Biochemist: The target is Stage VI sporulation protein F, from the Terrabacteria group: MADSSWNNPKMKNIDPRKLAVLMELVKEAQGKPIDKLIPLILSANKKLQAQNLSFTKDESEVLIEILTKNMSPKERARFEMLRKLMSGK

The starting binder is a nanobody: QWQLVESGGGLVQAGGSLRLSCTASGFTISDYAMGWYRQTAGNEREWVALIFNDSSALYADSVKGRFTISRDNAKNTVYLQMNSLKPEDTAVYYCTAIRLPGNLSFKMYWGQGTPVTVSS

Predicted starting complex, target first:
Amino acid sequence: MADSSWNNPKMKNIDPRKLAVLMELVKEAQGKPIDKLIPLILSANKKLQAQNLSFTKDESEVLIEILTKNMSPKERARFEMLRKLMSGK
Amino acid sequence: QWQLVESGGGLVQAGGSLRLSCTASGFTISDYAMGWYRQTAGNEREWVALIFNDSSALYADSVKGRFTISRDNAKNTVYLQMNSLKPEDTAVYYCTAIRLPGNLSFKMYWGQGTPVTVSS
């Protein structure tokens, strides 16, 4: 059964090619430890950039919600720390 | 202008070692995550290793224990030490600099690649 998070208004007009990449990323991320999520997200971005696409800010927020919804507070904090290390903030 | 230049590739026997270098110009790597990808003919680029700006690192399962990524911010250079090389490691190796301009929309910059051939 599809996750109701895909019904988010921010995803309503998403490019089908982006949606396909998002759905595959979420599928591959299931059951994976946090350290394996960063490379998967990078791979998804690489696929989009090859098609001259990128995630918007709104799409990124929905993706973060989906990827982190089953994380413990400790896992979520580690995910956010890794994201900050890549941005230099 | 931003550039990433890889070097250190070549021909090596299986079981051997190579050290790849990637030197940046036009920007300072200290605030960026850096990584290595590789590509075989007819395939997409495959992730190999990632090093964050605090020098913590992640590796693909296929290279874990054999490859080590490191950075020398003073030389503006990232390295990939490749040990116990296998014929399956034969590829063009690309360096990438990774910038996060927002949430999860990573911007990736690429070098031209350095070929590695591992013979049996």

Where do they meet?

Structural biologist: On a mostly helical surface. Numbering each chain sequentially, the binder's CDR3 loop puts L104 and F106 beside target I41, CDR2 reaches target I38, L82 and L85, and the framework touches target K36, P39 and K46. All structures and binding outcomes here are computer predictions rather than measurements, with designs ranked by a modelled score.

Biochemist: Each step is compared with the parent, the best design so far. What does L to P at position 104 do?

Structural biologist: It is predicted to bind more weakly. This CDR3 leucine rests against target I41, S60, L63 and I64, while its backbone hydrogen bonds to N45 and S60. The variant has no reliable pose, but proline is shorter and lacks a backbone NH, so it could disturb both kinds of contact.

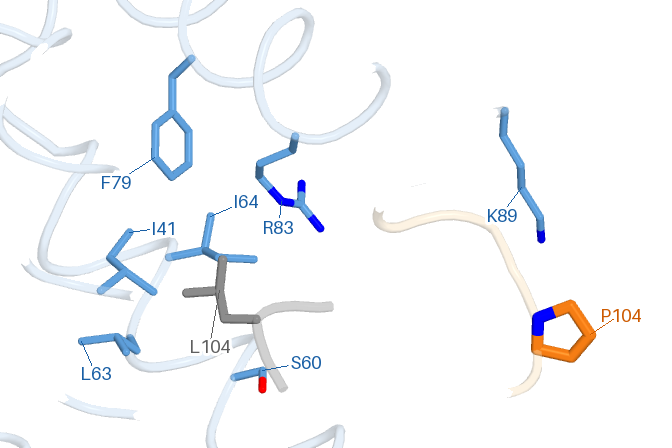
L to P at position 104, overlaid on the parent's pose, with the old side chain gray, the new one orange and target residues including I41, L63 and I64 blue. Each close-up shows one of several predicted models, with close polar atoms joined by dashes; the text goes by what most predictions agree on, which may be fewer bonds.

Biochemist: And F to S at position 52, in CDR2?

Structural biologist: That is inferior by the score. Phenylalanine covers a hydrophobic patch of target I38, L82 and L85. The variant cannot be placed confidently, though a small, polar serine would presumably leave that patch exposed.

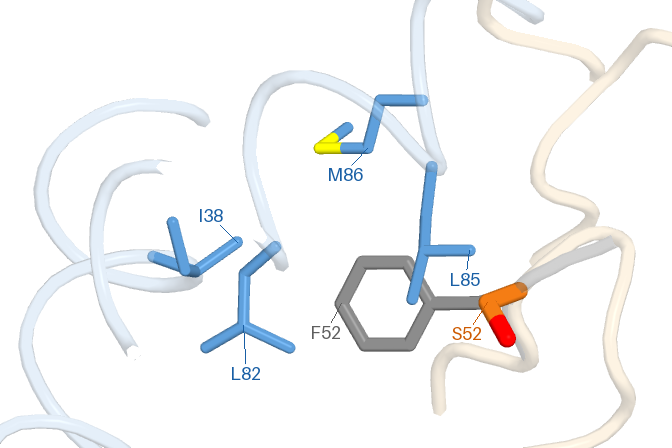
F to S at position 52, overlaid on the parent's pose, near target I38, L82, L85 and M86.

Biochemist: What about L to V at position 58?

Structural biologist: Predicted binding weakens. This CDR2 leucine touches target D35 and I38. Valine is also hydrophobic but may be too short, an inference that its uncertain pose cannot confirm.

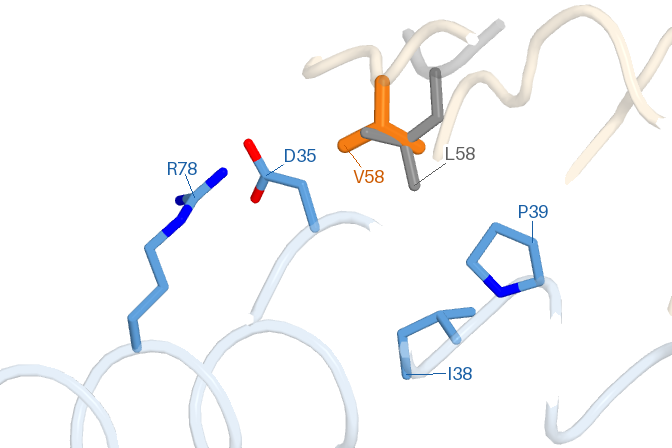
L to V at position 58, near target D35, I38 and P39.

Biochemist: How does F to I at position 52 fare?

Structural biologist: It is inferior by the score, so the starting design remains the parent. No dependable pose emerges, but the result suggests that being hydrophobic is not enough to replace a broad ring against target I38, L82 and L85.

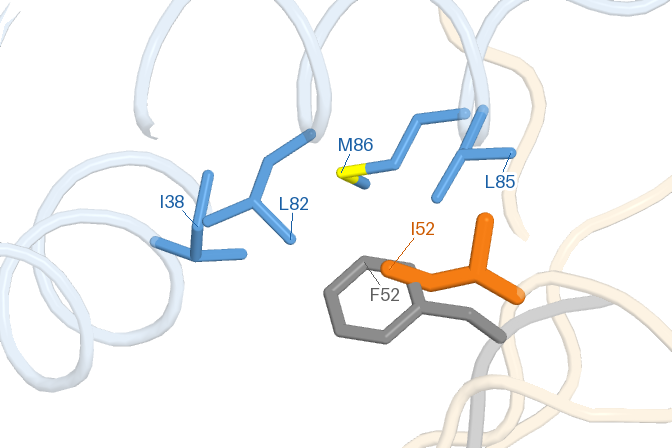
F to I at position 52, beside target I38, L82, L85 and M86.

Biochemist: And P to S at position 101, in CDR3?

Structural biologist: It is predicted to bind more tightly and becomes the parent. Neither residue holds a steady target contact. Elsewhere, binder L100 gains a backbone hydrogen bond with target M86, and binder M108 gains packing against target K46 and a backbone bond to Q49. Binder N53 loses its packing on target L85, and binder F106 its bond to target Q49. Removing proline's constraint may let the loop settle better.

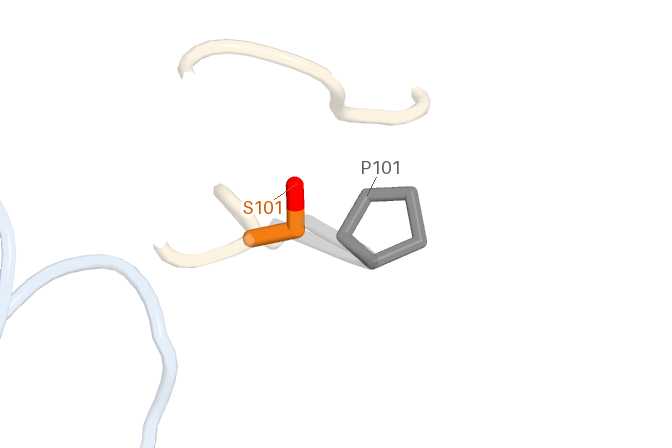
P to S at position 101, with no target residue close enough to draw.

Biochemist: What happens with L to N at position 58?

Structural biologist: Binding is predicted to be far weaker. Leucine leans on target D35 in this parent, while the variant's placement is unresolved. Given the valine result, both leucine's reach and its nonpolar character probably matter.

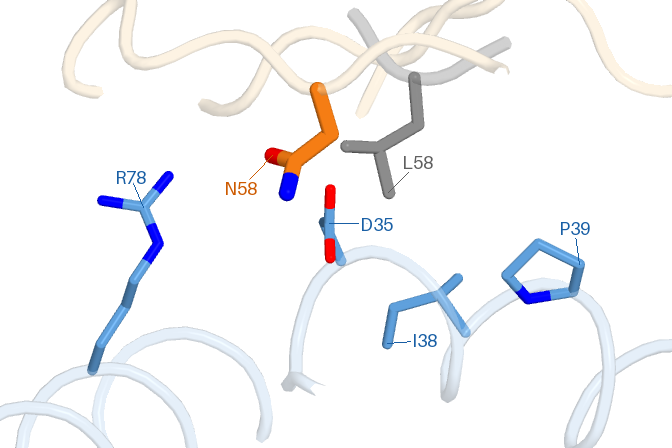
L to N at position 58, near target D35, I38 and P39.

Biochemist: And F to Y at position 106, in CDR3?

Structural biologist: By the score, it is inferior. Tyrosine keeps the ring's contacts with target I41, L42 and N45, adds M86, and makes backbone hydrogen bonds to N45 and Q49. Binder L58 and L104 gain packing too, so the contacts do not explain the decline.

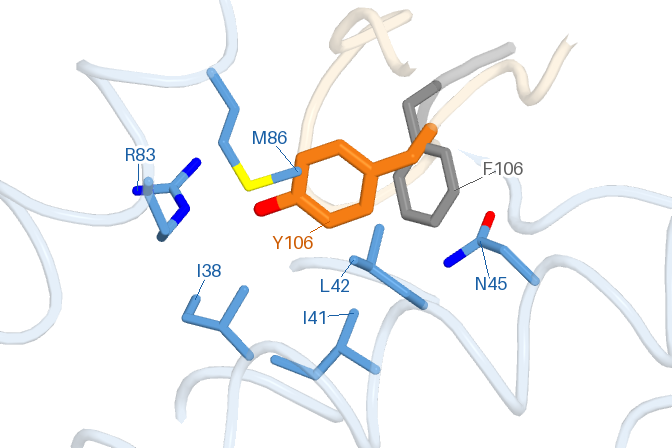
F to Y at position 106, among target I41, L42, N45 and M86.

Biochemist: What does L to N at position 100 do?

Structural biologist: It is superior by the score and is carried forward. This CDR3 leucine lies against target R83 and shares a backbone hydrogen bond with M86. Asparagine instead touches and hydrogen bonds to target S87, a loop residue that plausibly suits a polar partner. Meanwhile, binder L104 picks up target R83, and binder M108 reaches target L42.

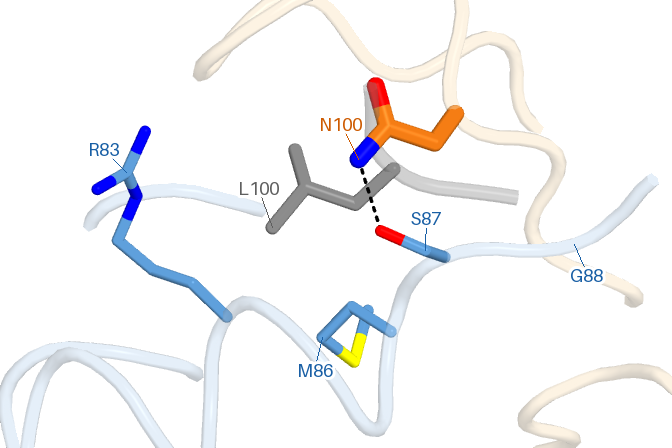
L to N at position 100, near target R83, M86, S87 and G88.

Biochemist: How does F to I at position 52 fare in this parent?

Structural biologist: Again it is predicted to bind more weakly. Phenylalanine spans target L82, L85 and M86, whereas isoleucine keeps only L85. Binder M108 and W110 also lose contacts, and gains at binder N100 and N103 apparently do not compensate.

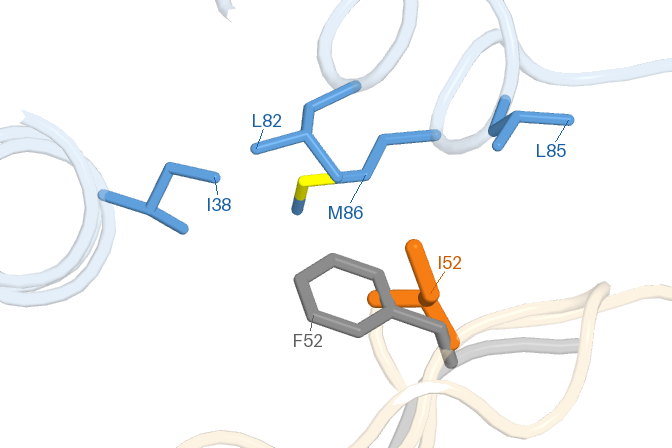
F to I at position 52, with target I38, L82, L85 and M86.

Biochemist: And S to P at position 101?

Structural biologist: The reversal is inferior by the score, so serine stays. Neither residue steadily touches the target, but binder L104 loses its packing against target I41. That fits an indirect effect through the shape of the loop.

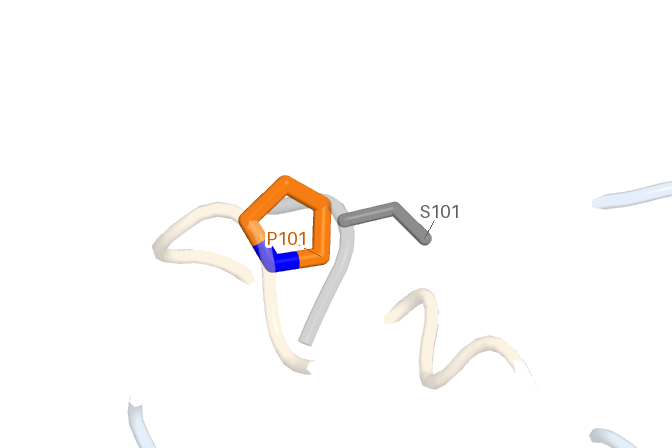
S to P at position 101, with no target residue near enough to show.

Biochemist: What about Y to W at position 32, in CDR1?

Structural biologist: Weaker binding is predicted. Tyrosine rests on target G88, while tryptophan finds no lasting contact, perhaps because the larger ring fits poorly. Binder N100 also trades its packing on target S87 for a backbone bond with M86.

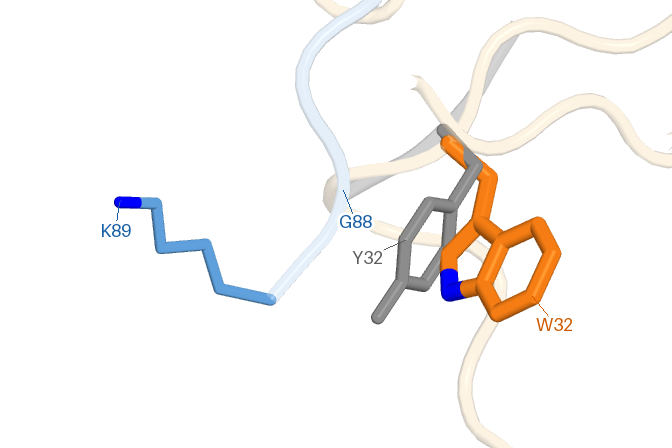
Y to W at position 32, beside target G88 and K89.

Biochemist: And I to S at position 98?

Structural biologist: That is far inferior by the score. This CDR3 isoleucine sits against target L42 and M86, which serine only grazes. Binder N100 gains a backbone bond with target M86, but that seems a poor exchange for hydrophobic packing.

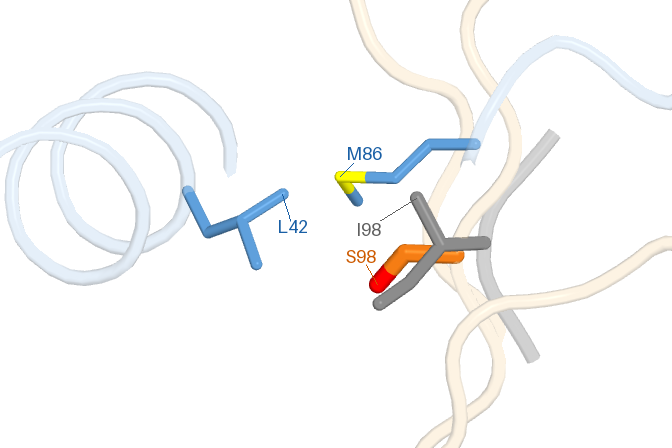
I to S at position 98, beside target L42 and M86.

Biochemist: What comes of S to K at position 105, in CDR3?

Structural biologist: It is predicted to bind more weakly. Serine lightly brushes target N45, S54, F55 and S60. Lysine settles against S54, and binder Y59 gains a backbone bond to target K36. The contacts give no clear cause, though a long, charged side chain may be awkward here.

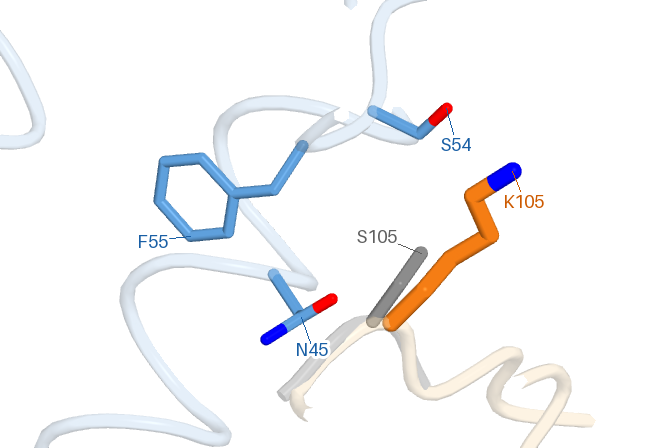
S to K at position 105, near target N45, S54 and F55.

Biochemist: And N to T at position 53, in CDR2?

Structural biologist: Predicted binding tightens, making this the new parent. Asparagine hardly meets target L85, whereas threonine hydrogen bonds to that residue's backbone through both its own backbone and its hydroxyl. Those bonds probably outweigh the lost packing of binder N100 on target S87.

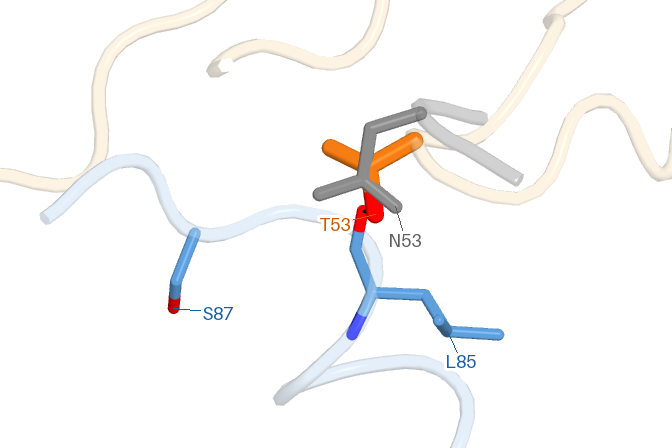
N to T at position 53, beside target L85 and S87.

Biochemist: What does L to H at position 58 do?

Structural biologist: It is predicted to bind far more weakly. Histidine touches target D35 just as leucine does, but a salt bridge between binder framework residue E44 and target K46 disappears. The more polar ring may shift how the binder sits, although the local contact does not explain so large a drop.

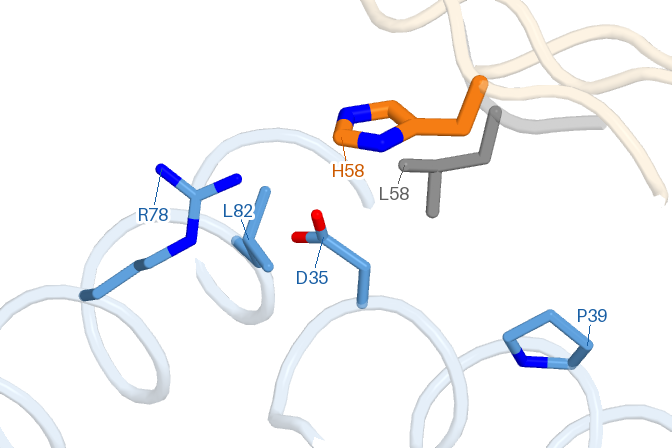
L to H at position 58, near target D35, P39, R78 and L82.

Biochemist: And S to P at position 105?

Structural biologist: By the score, it is far inferior. Serine's light contacts give way to packing against target F55, and binder E44 again loses its salt bridge to target K46. Proline may constrain the backbone between binder L104 and F106 unfavorably.

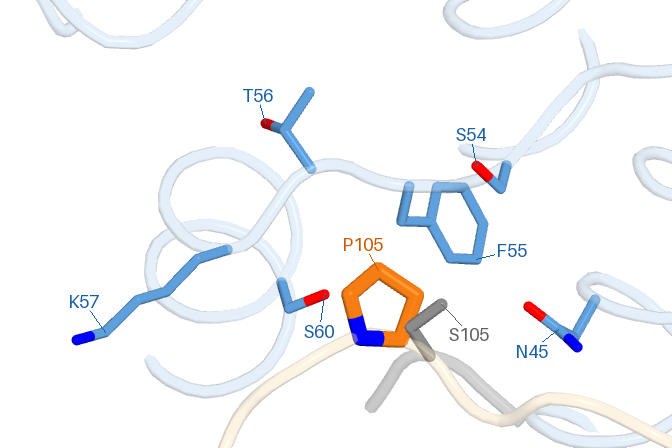
S to P at position 105, near target N45, S54, F55 and S60.

Biochemist: How about L to N at position 104?

Structural biologist: Much weaker binding is predicted. Leucine contacts target I41, L63, I64 and R83, with a backbone bond to N45. The variant lacks a trustworthy pose, but asparagine is similar in size, which points to its polarity as a mismatch for this largely hydrophobic patch.

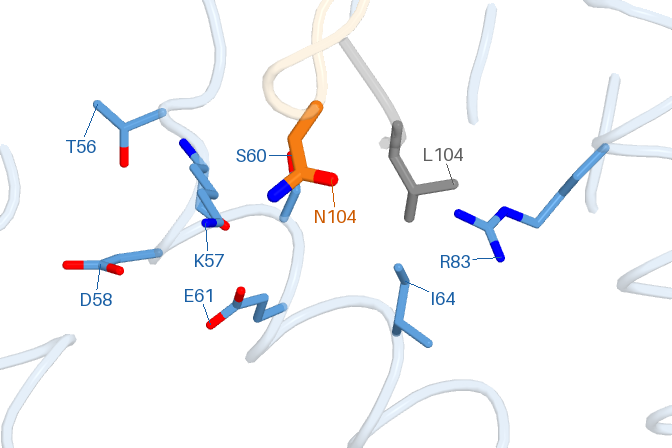
L to N at position 104, overlaid on the parent's pose, near target S60, E61, I64 and R83.

Biochemist: And F to A at position 52?

Structural biologist: It is far inferior by the score. Of the ring's contacts with target I38, L82, L85 and M86, alanine retains only L85. Binder Y37 and E44 lose target K46, and binder T53 loses its backbone-to-backbone bond with target L85. Despite gains at binder N100 and N103, the wider interface seems to depend on the ring.

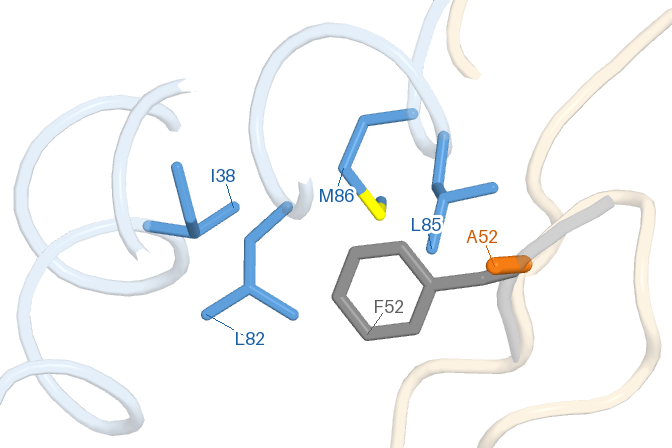
F to A at position 52, beside target I38, L82, L85 and M86.

Biochemist: What about F to Y at position 52?

Structural biologist: It is predicted to bind more tightly, and the change is kept. Tyrosine preserves the aromatic packing on target I38, L82, L85 and M86. Binder Y59 gains a backbone bond to target K36, while binder D31 loses contact with target K89. No hydrogen bond appears for the new hydroxyl, so the benefit may be indirect.

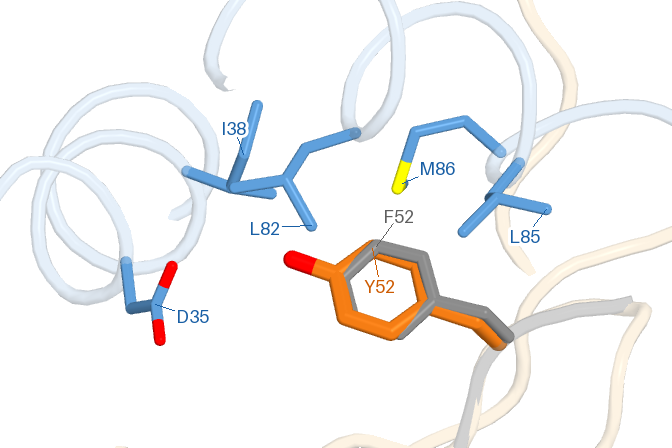
F to Y at position 52, beside target D35, I38, L82, L85 and M86.

Biochemist: Which design is best overall?

Structural biologist: The one combining P to S at position 101, L to N at position 100, N to T at position 53 and F to Y at position 52. Its interface is confidently modelled, and it is predicted to bind far more tightly than the start: QWQLVESGGGLVQAGGSLRLSCTASGFTISDYAMGWYRQTAGNEREWVALIYTDSSALYADSVKGRFTISRDNAKNTVYLQMNSLKPEDTAVYYCTAIRNSGNLSFKMYWGQGTPVTVSS

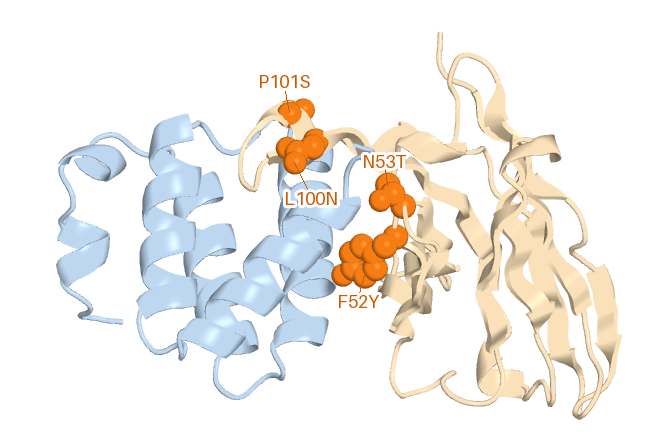
The whole final complex, with the target pale blue, the binder pale orange and side chains that differ from the start as orange spheres.

Biochemist: So what does this target want from a binder?

Structural biologist: The predictions favor well-fitted hydrophobic packing: an aromatic ring at binder position 52, preferably tyrosine, over target I38, L82, L85 and M86; isoleucine at 98 against target L42 and M86; leucine at 104 against target I41, L63 and I64; phenylalanine at 106; and leucine at 58. Around that core, they favor threonine at 53 to hydrogen bond to the target backbone, asparagine at 100, and serine at 101 and 105. They disfavor shrinking the hydrophobic anchors, more polar replacements at 58, 98, 104 or 106, tryptophan at 32, lysine at 105, and proline at 101, 104 or 105.